# Mutating a nanobody against a DUF6869 domain-containing protein

Target, a DUF6869 domain-containing protein from Verrucomicrobiota: MLLDPKIVAQFWLAYWDKSIPERERELSSWVEDLLANAIWKDAEYSLAIVEAIHEADHEQKLIEVFAAGPVEDLLANHGNAVINRIEQKARSDNAFAQVLGGVWQNTMTDEIWNRVKAVRDTSIWADPRR

Starting nanobody: QVQLQESGGGLVQAGESLRLSCAASGGTFSRLTMGWFRQAPGKEREFVASIGPSGGGTYAMDFVKGRFTISRDNSKNTLYLQMNSLKPEDTAVYYCAATRGSSIRIREVFYDYWGQGTQVTVSS

Here is the predicted structure of the unmutated complex.
């Protein structure tokens, strides 16, 4: 019924990988629509996809677009539902704490945003204040 | 590959209007979400406005609210920015940008294609 989060992650990485020819990346363009719909409707599926992308992006080559897109969107739309698990992941995974350093508040409540700020690592980001 | 070229910039006095154009080629314009960004001297580039592929779904930042209107003509592969009631603070290089997909995006990391920019200077 739902596409496997690991499969979605592979297509998302292919879509944003600028070393792949444009016509090839276009074949994965549906993944942006799938992810946007998942984020609006399904916090658990969206979190599973975010986790799958993070695990698949071993070298964090797409950290900026990952932080600004799926991670920020998930927190902005479903902060209350996911913040505990986001905190746990950031505390156990330095790379994920670095991802959070690229997230802006967006439409998050101040409560959610303060909790994100408390666990993020901004050391690799030029301007963490947004 | 999509190529973007801005035009319509220039020197104007405060309170006047300008219309920027952005000609697109090398791709399917009607499938792109389009945006305008600007960069004032010594500042980071900032998002101004965006418009979805069909011409619906527009979004503009508060600092240009009511003054700037984004539009597109898919038959001419052209994006527009109508800038009214210009202020000296609007002085910047204005960039046309495009991204694939239908979502409105305000962060520049999402935009794959960029023009070279057109200078807008507003004197008091």
């Amino acid at each position: 019924m739902l596409l496997d989060p690991k499969i979605v992650a592979q297509f998302w990485l292919a879509y944003w990988d600028k070393s792949i020819p444009e016509r090839e990346r276009e074949l994965s363009s549906w993944v942006e629509d799938l992810l946007a719909n998942a984020i609006w409707k399904d916090a658990e599926y969206s979190l599973a996809i975010v986790e799958a992308i993070h695990e698949a992006d071993h070298e964090q080559k797409l950290i900026e677009v990952f932080a600004a897109g799926p991670v920020e969107d998930l927190l902005a739309n479903h902060g209350n539902a996911v913040i505990n698990r986001i905190e746990q992941k950031a505390r156990s995974d330095n790379a994920f704490a670095q991802v959070l350093g690229g997230v802006w508040q967006n439409t998050m409540t101040d409560e959610i945003w303060n909790r994100v700020k408390a666990v993020r690592d901004t050391s690799i980001w030029a301007d963490p204040r947004r | 590959q999509v190529q973007l070229q801005e035009s319509g910039g220039g020197l104007v006095q405060a309170g006047e209007s300008l219309r920027l154009s952005c000609a697109a080629s090398g791709g399917t314009f009607s499938r792109l979400t389009m945006g305008w960004f600007r960069q004032a001297p010594g500042k980071e580039r900032e998002f101004v406005a965006s418009i979805g592929p069909s011409g619906g779904g527009t979004y503009a930042m508060d600092f240009v609210k009511g003054r700037f209107t984004i539009s597109r003509d898919n038959s001419k592969n052209t994006l527009y920015l109508q800038m009214n009631s210009l202020k000296p603070e609007d002085t910047a290089v204005y960039y046309c940008a495009a991204t694939r997909g239908s979502s409105i995006r305000i962060r520049e990391v999402f935009y794959d294609y960029w023009g070279q920019g057109t200078q807008v200077t507003v004197s008091s």

None of these binders was made or assayed; all structures and effects on binding were computed predictions.

Mutant 1. The mutation p.Ser102Phe, in the binder's CDR3 loop (residues numbered sequentially along each chain), amounted to a large downgrade in predicted binding. Ser102 had formed a hydrogen bond with target Asp33. The mutant could not be placed reliably on the target, so its contacts were unknown, but a bulky ring with no hydroxyl was presumably a poor neighbour for that carboxylate. The starting design remained the incumbent.

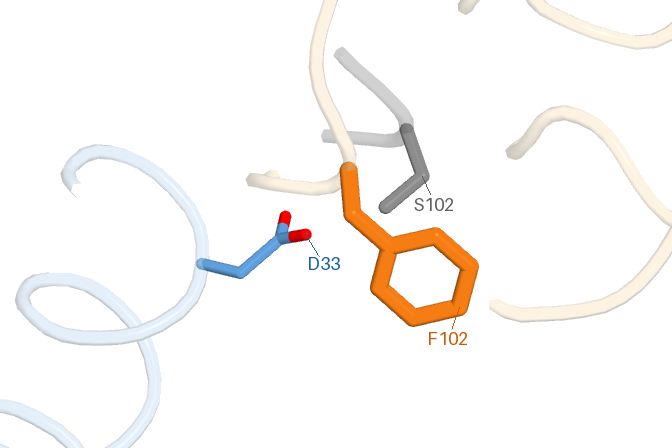
Close-up of p.Ser102Phe, with the old side chain in gray, the new one in orange and target Asp33 in blue. Each close-up shows one of several predicted models, with close polar atoms joined by dashes; the discussion ignores those that don't recur across predictions.

Mutant 2. p.Arg107Glu vs. the incumbent: far weaker, as modelled. In CDR3, Arg107 had lain against target Ala68 and Trp104, formed a salt bridge with Glu72 and donated a hydrogen bond to the backbone of target Gly102. No dependable complex emerged for the mutant. Reversing the charge probably turned the attraction to Glu72 into repulsion, and the mutation was dropped.

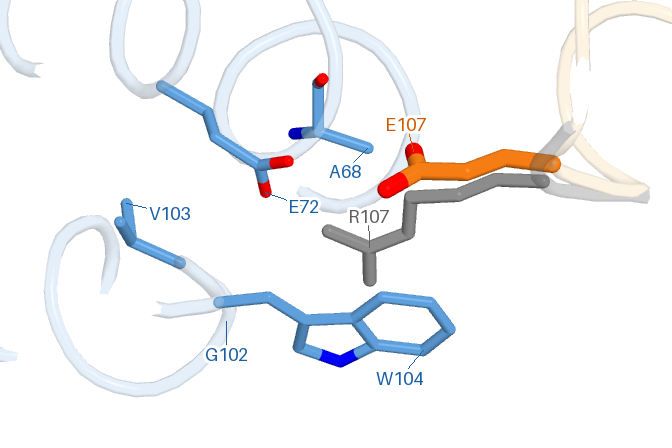
p.Arg107Glu laid onto the incumbent's pose, with target Ala68, Glu72, Gly102 and Trp104.

Mutant 3. Introducing p.Val109Ala into CDR3 sharply lowered the binder's predicted affinity. Val109 had rested against Glu64 and Val65 on a target helix. The mutant's binding geometry was uncertain, but alanine, with two fewer methyl groups, may have been too small to cover that surface. Valine was kept.

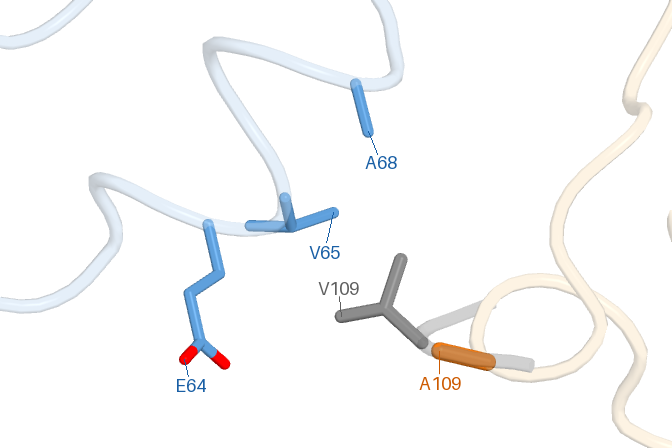
The site of p.Val109Ala, beside target Glu64, Val65 and Ala68.

Mutant 4. Per the model, p.Arg107Phe probably impaired recognition of the target severely. An aromatic ring could in principle have replaced the arginine's packing against target Ala68 and Trp104, but it offered nothing to Glu72 or the Gly102 backbone. Although there was no trustworthy structure to inspect, the result suggested that nonpolar bulk alone was insufficient here. The incumbent stood.

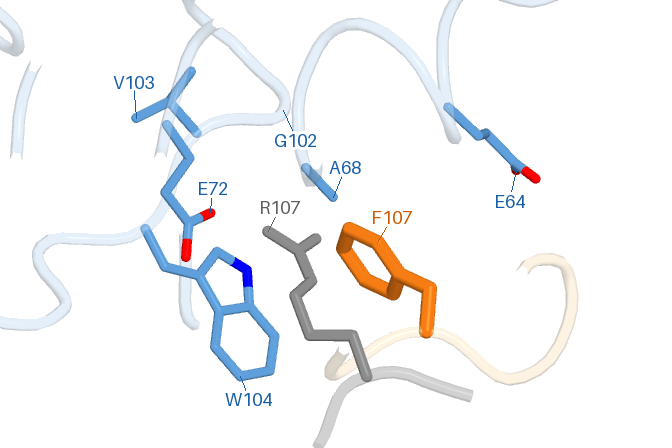
p.Arg107Phe among target Glu64, Ala68, Glu72, Gly102 and Trp104.

Mutant 5. The mutation p.Arg107Lys registered as a major downgrade to computed binding and was set aside. Lysine preserved the positive charge that had paired with target Glu72, yet the mutant found no well-defined position on the target. Arginine's flat guanidinium group can donate hydrogen bonds in several directions, and it likely served Glu72 and the target Gly102 backbone together in a way that a single amine could not.

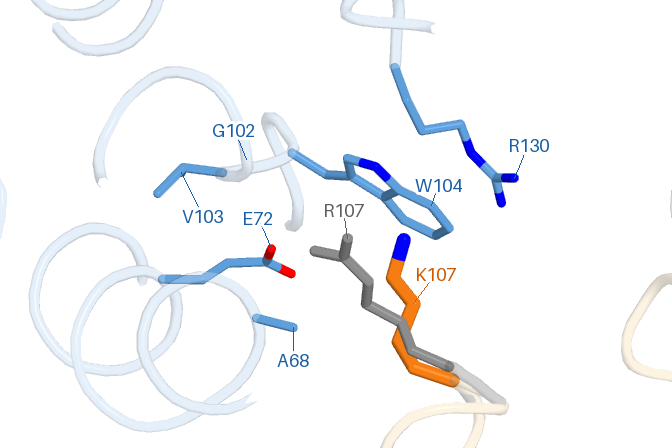
p.Arg107Lys superimposed on the incumbent's pose, with target Ala68, Glu72, Gly102, Trp104 and Arg130.

Mutant 6. Against the incumbent, p.Phe110Tyr was predicted to be weaker. Phe110, in CDR3, had occupied a largely nonpolar patch formed by target Trp16, Val65, Ala68 and Gly69. Where the tyrosine sat could not be established. Its hydroxyl made the side chain longer and more polar, and either property might have suited that patch poorly. It was not carried forward.

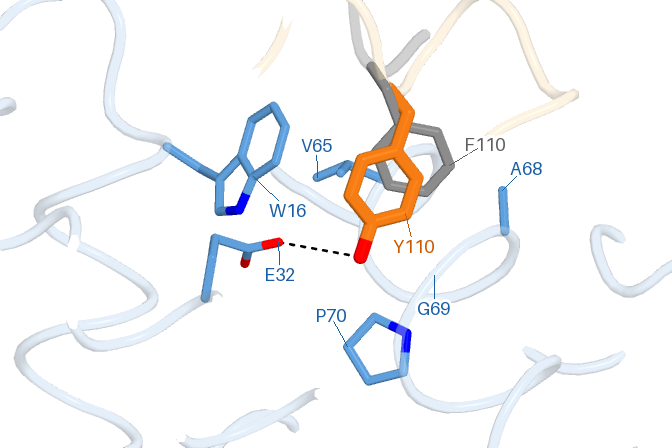
p.Phe110Tyr with target Trp16, Glu32, Val65, Ala68, Gly69 and Pro70.

Mutant 7. Putting p.Arg100Asp into the binder greatly reduced its expected affinity. Arg100 of CDR3 had made salt bridges with target Glu22 and Glu26, leaned on Tyr15 and Glu26, and shared a backbone hydrogen bond with Tyr15. The new complex was too uncertain to read, but a short acidic side chain would plausibly have been repelled by both glutamates. Arginine stayed.

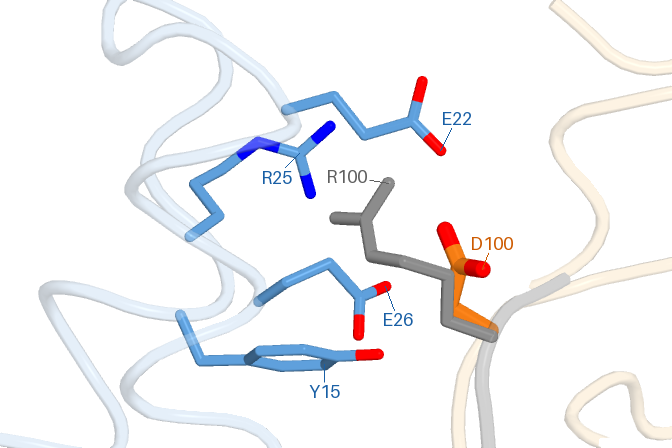
p.Arg100Asp near target Tyr15, Glu22, Arg25 and Glu26.

Mutant 8. According to the model, p.Arg105Ile probably did serious harm to target recognition. Arg105, also in CDR3, had bridged two target carboxylates, Glu32 and Asp73. Isoleucine could pair with neither, which was the likeliest explanation, though the mutant gave no reliable arrangement in which to check it. The incumbent was unchanged.

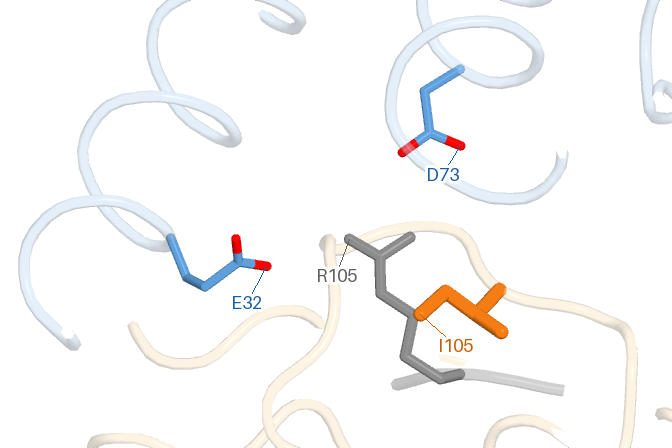
p.Arg105Ile alongside target Glu32 and Asp73.

Mutant 9. The mutation p.Arg107Gly counted as a steep downgrade to modelled binding and was discarded. It removed the whole side chain that had engaged target Ala68, Glu72, Gly102 and Trp104, and the binder's placement became doubtful. Glycine may also have loosened CDR3, but the missing arginine contacts seemed explanation enough.

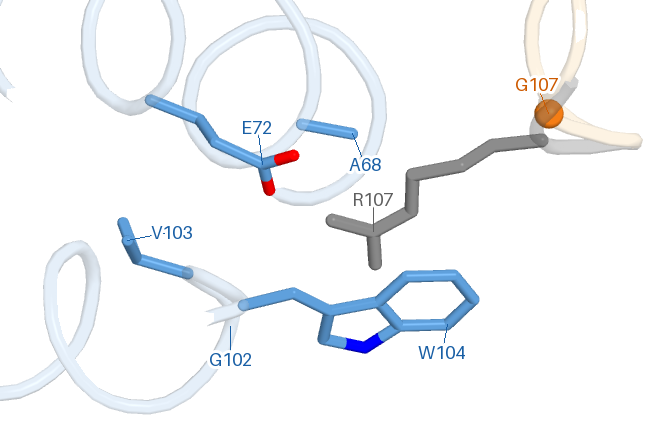
p.Arg107Gly overlaid on the incumbent's pose, with target Ala68, Glu72, Gly102 and Trp104.

Mutant 10. p.Arg100Ser vs. the incumbent: weaker in the prediction, and not retained. Serine lacked the reach and charge behind the arginine's salt bridges to target Glu22 and Glu26, and its own contacts were unresolved. The setback was milder than with aspartate, consistent with an acidic surface that preferred a positive residue to a neutral one, and a neutral residue to a negative one.

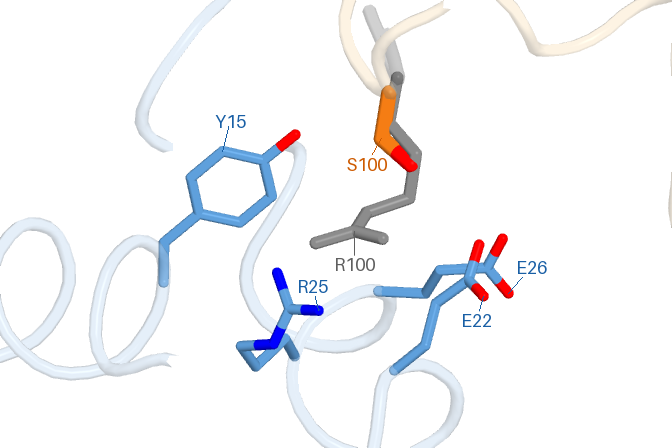
The site of p.Arg100Ser, with target Tyr15, Glu22, Arg25 and Glu26.

Mutant 11. Introducing p.Arg107Asn cut the binder's computed affinity heavily. No convincing binding mode was found. Asparagine could donate hydrogen bonds, but it was uncharged and probably too short to span target Glu72 and Gly102 while covering Trp104. Together with the glutamate, phenylalanine, lysine and glycine results, this pointed to a need for arginine's particular combination of length, shape and charge. Arg107 was kept.

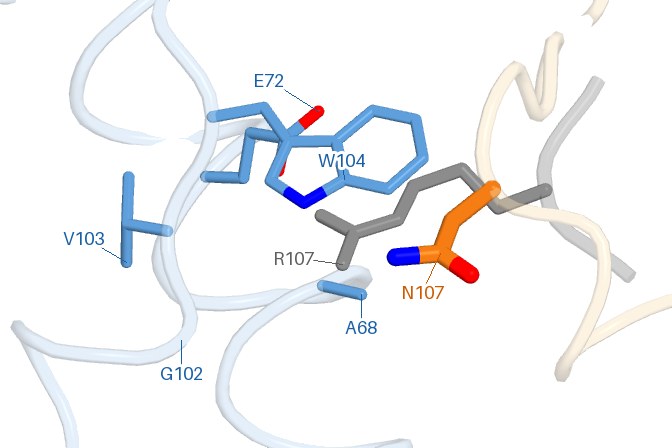
p.Arg107Asn amid target Ala68, Glu72, Gly102, Val103 and Trp104.

Mutant 12. Per the model, p.Gly101Trp probably disrupted recognition of the target badly. Gly101 in CDR3 had only grazed target Tyr15, and the mutant could not be positioned with any certainty, so contacts did not explain the result. There may have been no room for an indole ring, or the loop may have relied on backbone angles that favor glycine. The incumbent held.

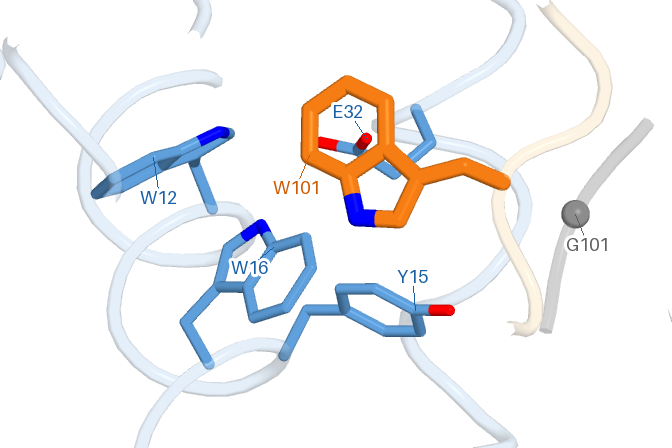
p.Gly101Trp laid onto the incumbent's pose, with target Trp12, Tyr15, Trp16 and Glu32.

Mutant 13. The mutation p.Asp112His came out as a downgrade to predicted binding. Asp112 in CDR3 had formed a salt bridge with target Lys18. Histidine instead lay against target Tyr15 and Trp16 and hydrogen-bonded to Arg25, while binder Arg100 lost its salt bridge to target Glu22. The new contacts apparently did not repay the cost of this rearrangement, and the starting design remained the incumbent.

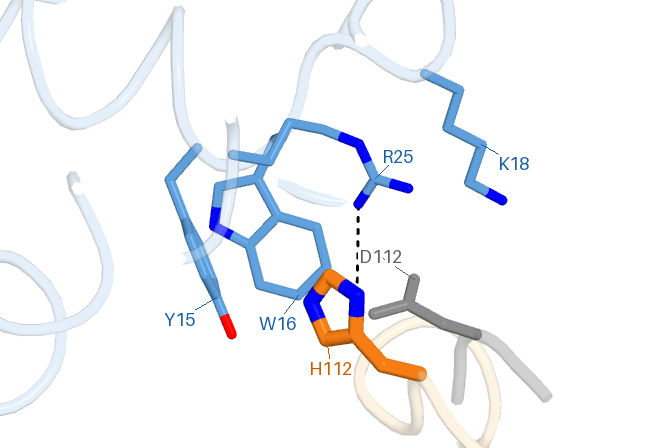
p.Asp112His next to target Tyr15, Trp16, Lys18 and Arg25.

Mutant 14. Compared with the incumbent, p.Val109Glu was computed to be much weaker and was dropped. The valine's packing partners had been target Glu64 and Val65, so glutamate would have brought a negative charge toward both another acid and a hydrophobic side chain. Its actual position was unclear. Along with the alanine result, this suggested a site that needed some nonpolar bulk.

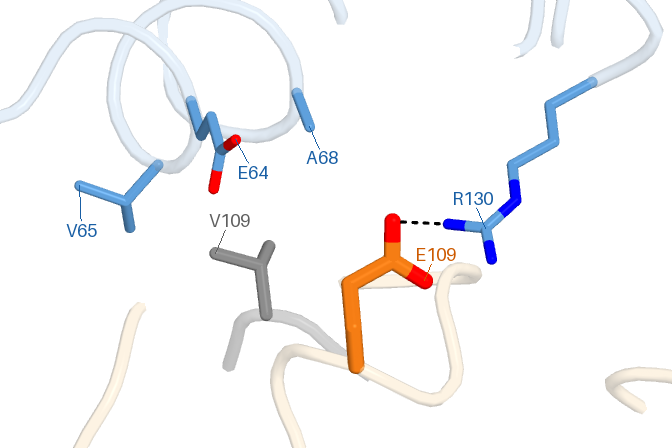
p.Val109Glu with target Glu64, Val65, Ala68 and Arg130.

Mutant 15. Introducing p.Phe110Val into the binder greatly raised its predicted affinity. Valine kept the contacts with target Val65 and Ala68, gave up those with Trp16 and Gly69, and the binder shifted on the target. New packing appeared between framework Gln1 and target Glu22, CDR2 Tyr59 and target Thr107, and CDR3 Arg100 and target Ser29. Meanwhile, binder Arg100 and Tyr113 lost their salt bridge and hydrogen bond, respectively, to target Glu22, and binder Asp112 lost its salt bridge to target Lys18. The smaller, still nonpolar side chain seemed to let the whole nanobody settle into a better fit than either aromatic ring had allowed. This mutant became the incumbent.

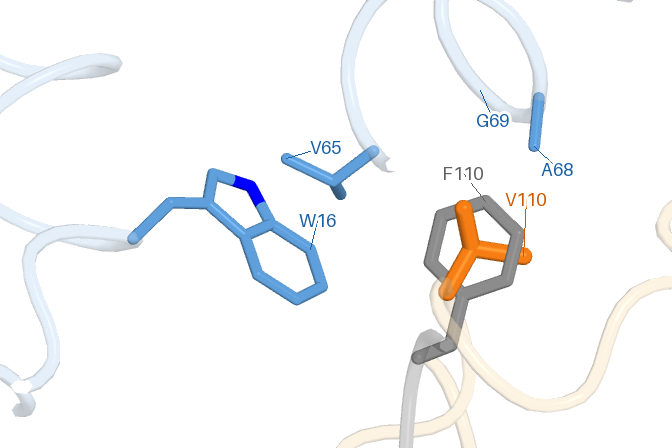
p.Phe110Val beside target Trp16, Val65, Ala68 and Gly69.

Mutant 16. In the model, p.Asp112Asn, added on top of p.Phe110Val, probably enhanced recognition of the target. In the shifted complex, Asp112 had hydrogen-bonded to target Tyr15 and nestled against Tyr15 and Trp16. Asparagine did the same, so the contacts alone did not account for the gain. With the Lys18 salt bridge already gone, a neutral amide of similar size may have been easier to bury against aromatic rings than an unpaired charge. Histidine, by contrast, was bulkier and had been tried while that bridge was intact. The mutation was kept.

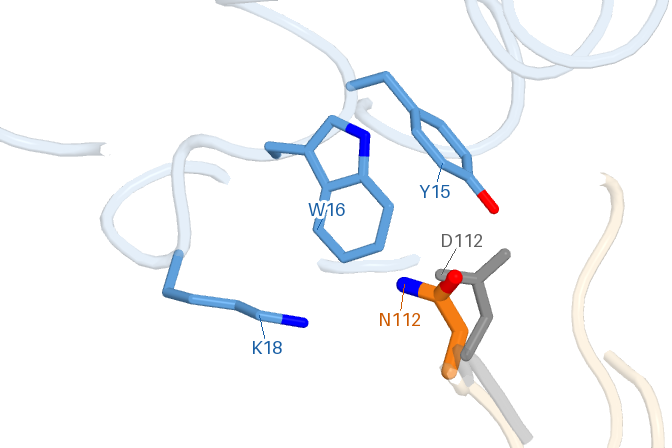
p.Asp112Asn with target Tyr15, Trp16 and Lys18.

The best design overall carried p.Phe110Val and p.Asp112Asn. It was predicted to bind far better than the starting nanobody, and its interface was modelled with confidence.

Final nanobody: QVQLQESGGGLVQAGESLRLSCAASGGTFSRLTMGWFRQAPGKEREFVASIGPSGGGTYAMDFVKGRFTISRDNSKNTLYLQMNSLKPEDTAVYYCAATRGSSIRIREVVYNYWGQGTQVTVSS

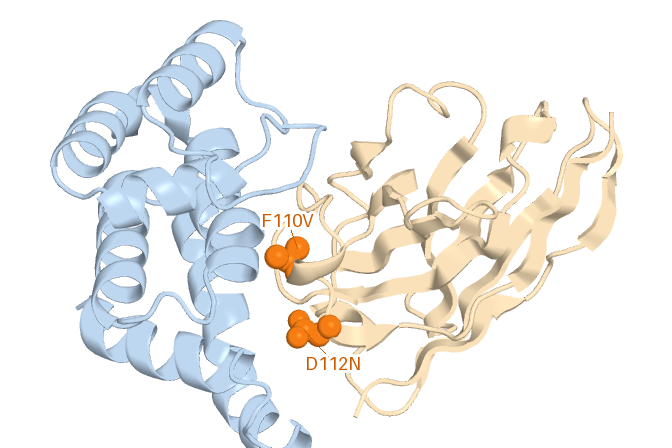
The whole final complex, with the target in pale blue, the binder in pale orange and the side chains from p.Phe110Val and p.Asp112Asn as orange spheres.

The predictions favored a CDR3 that met the target's acidic helices with arginines. In the final complex, binder Arg100 paired with target Asp33, having moved from its original glutamate partners, and binder Arg105 paired with target Glu32 and Asp73. Binder Arg107 held target Glu72 and the Gly102 backbone while lying against Ala68 and Trp104, a role that even lysine did not fill.

Beside these charges, the predictions favored compact nonpolar side chains at binder positions 109 and 110, where valines covered target Glu64, Val65 and Ala68. Once Val110 was present, they preferred a small neutral amide at position 112, against target Tyr15 and Trp16. Other modelled contacts were never probed by mutation: binder Gln1 with target Glu22, Glu44 with target Arg129, Tyr59 with target Thr107, Ile104 with target Asn106, Ile106 with target Trp104, and Tyr113 with target Tyr15 and Glu26.

Judged on the starting design, the predictions argued against acidic residues at binder positions 100, 107 and 109, against giving up any of these arginines, and against trimming Val109 to alanine. They also disfavored the bulky rings examined at positions 101, 102, 110 and 112. What suited this target in the models was long, positively charged arginines for its carboxylates, with modestly sized side chains at the neighbouring packing sites.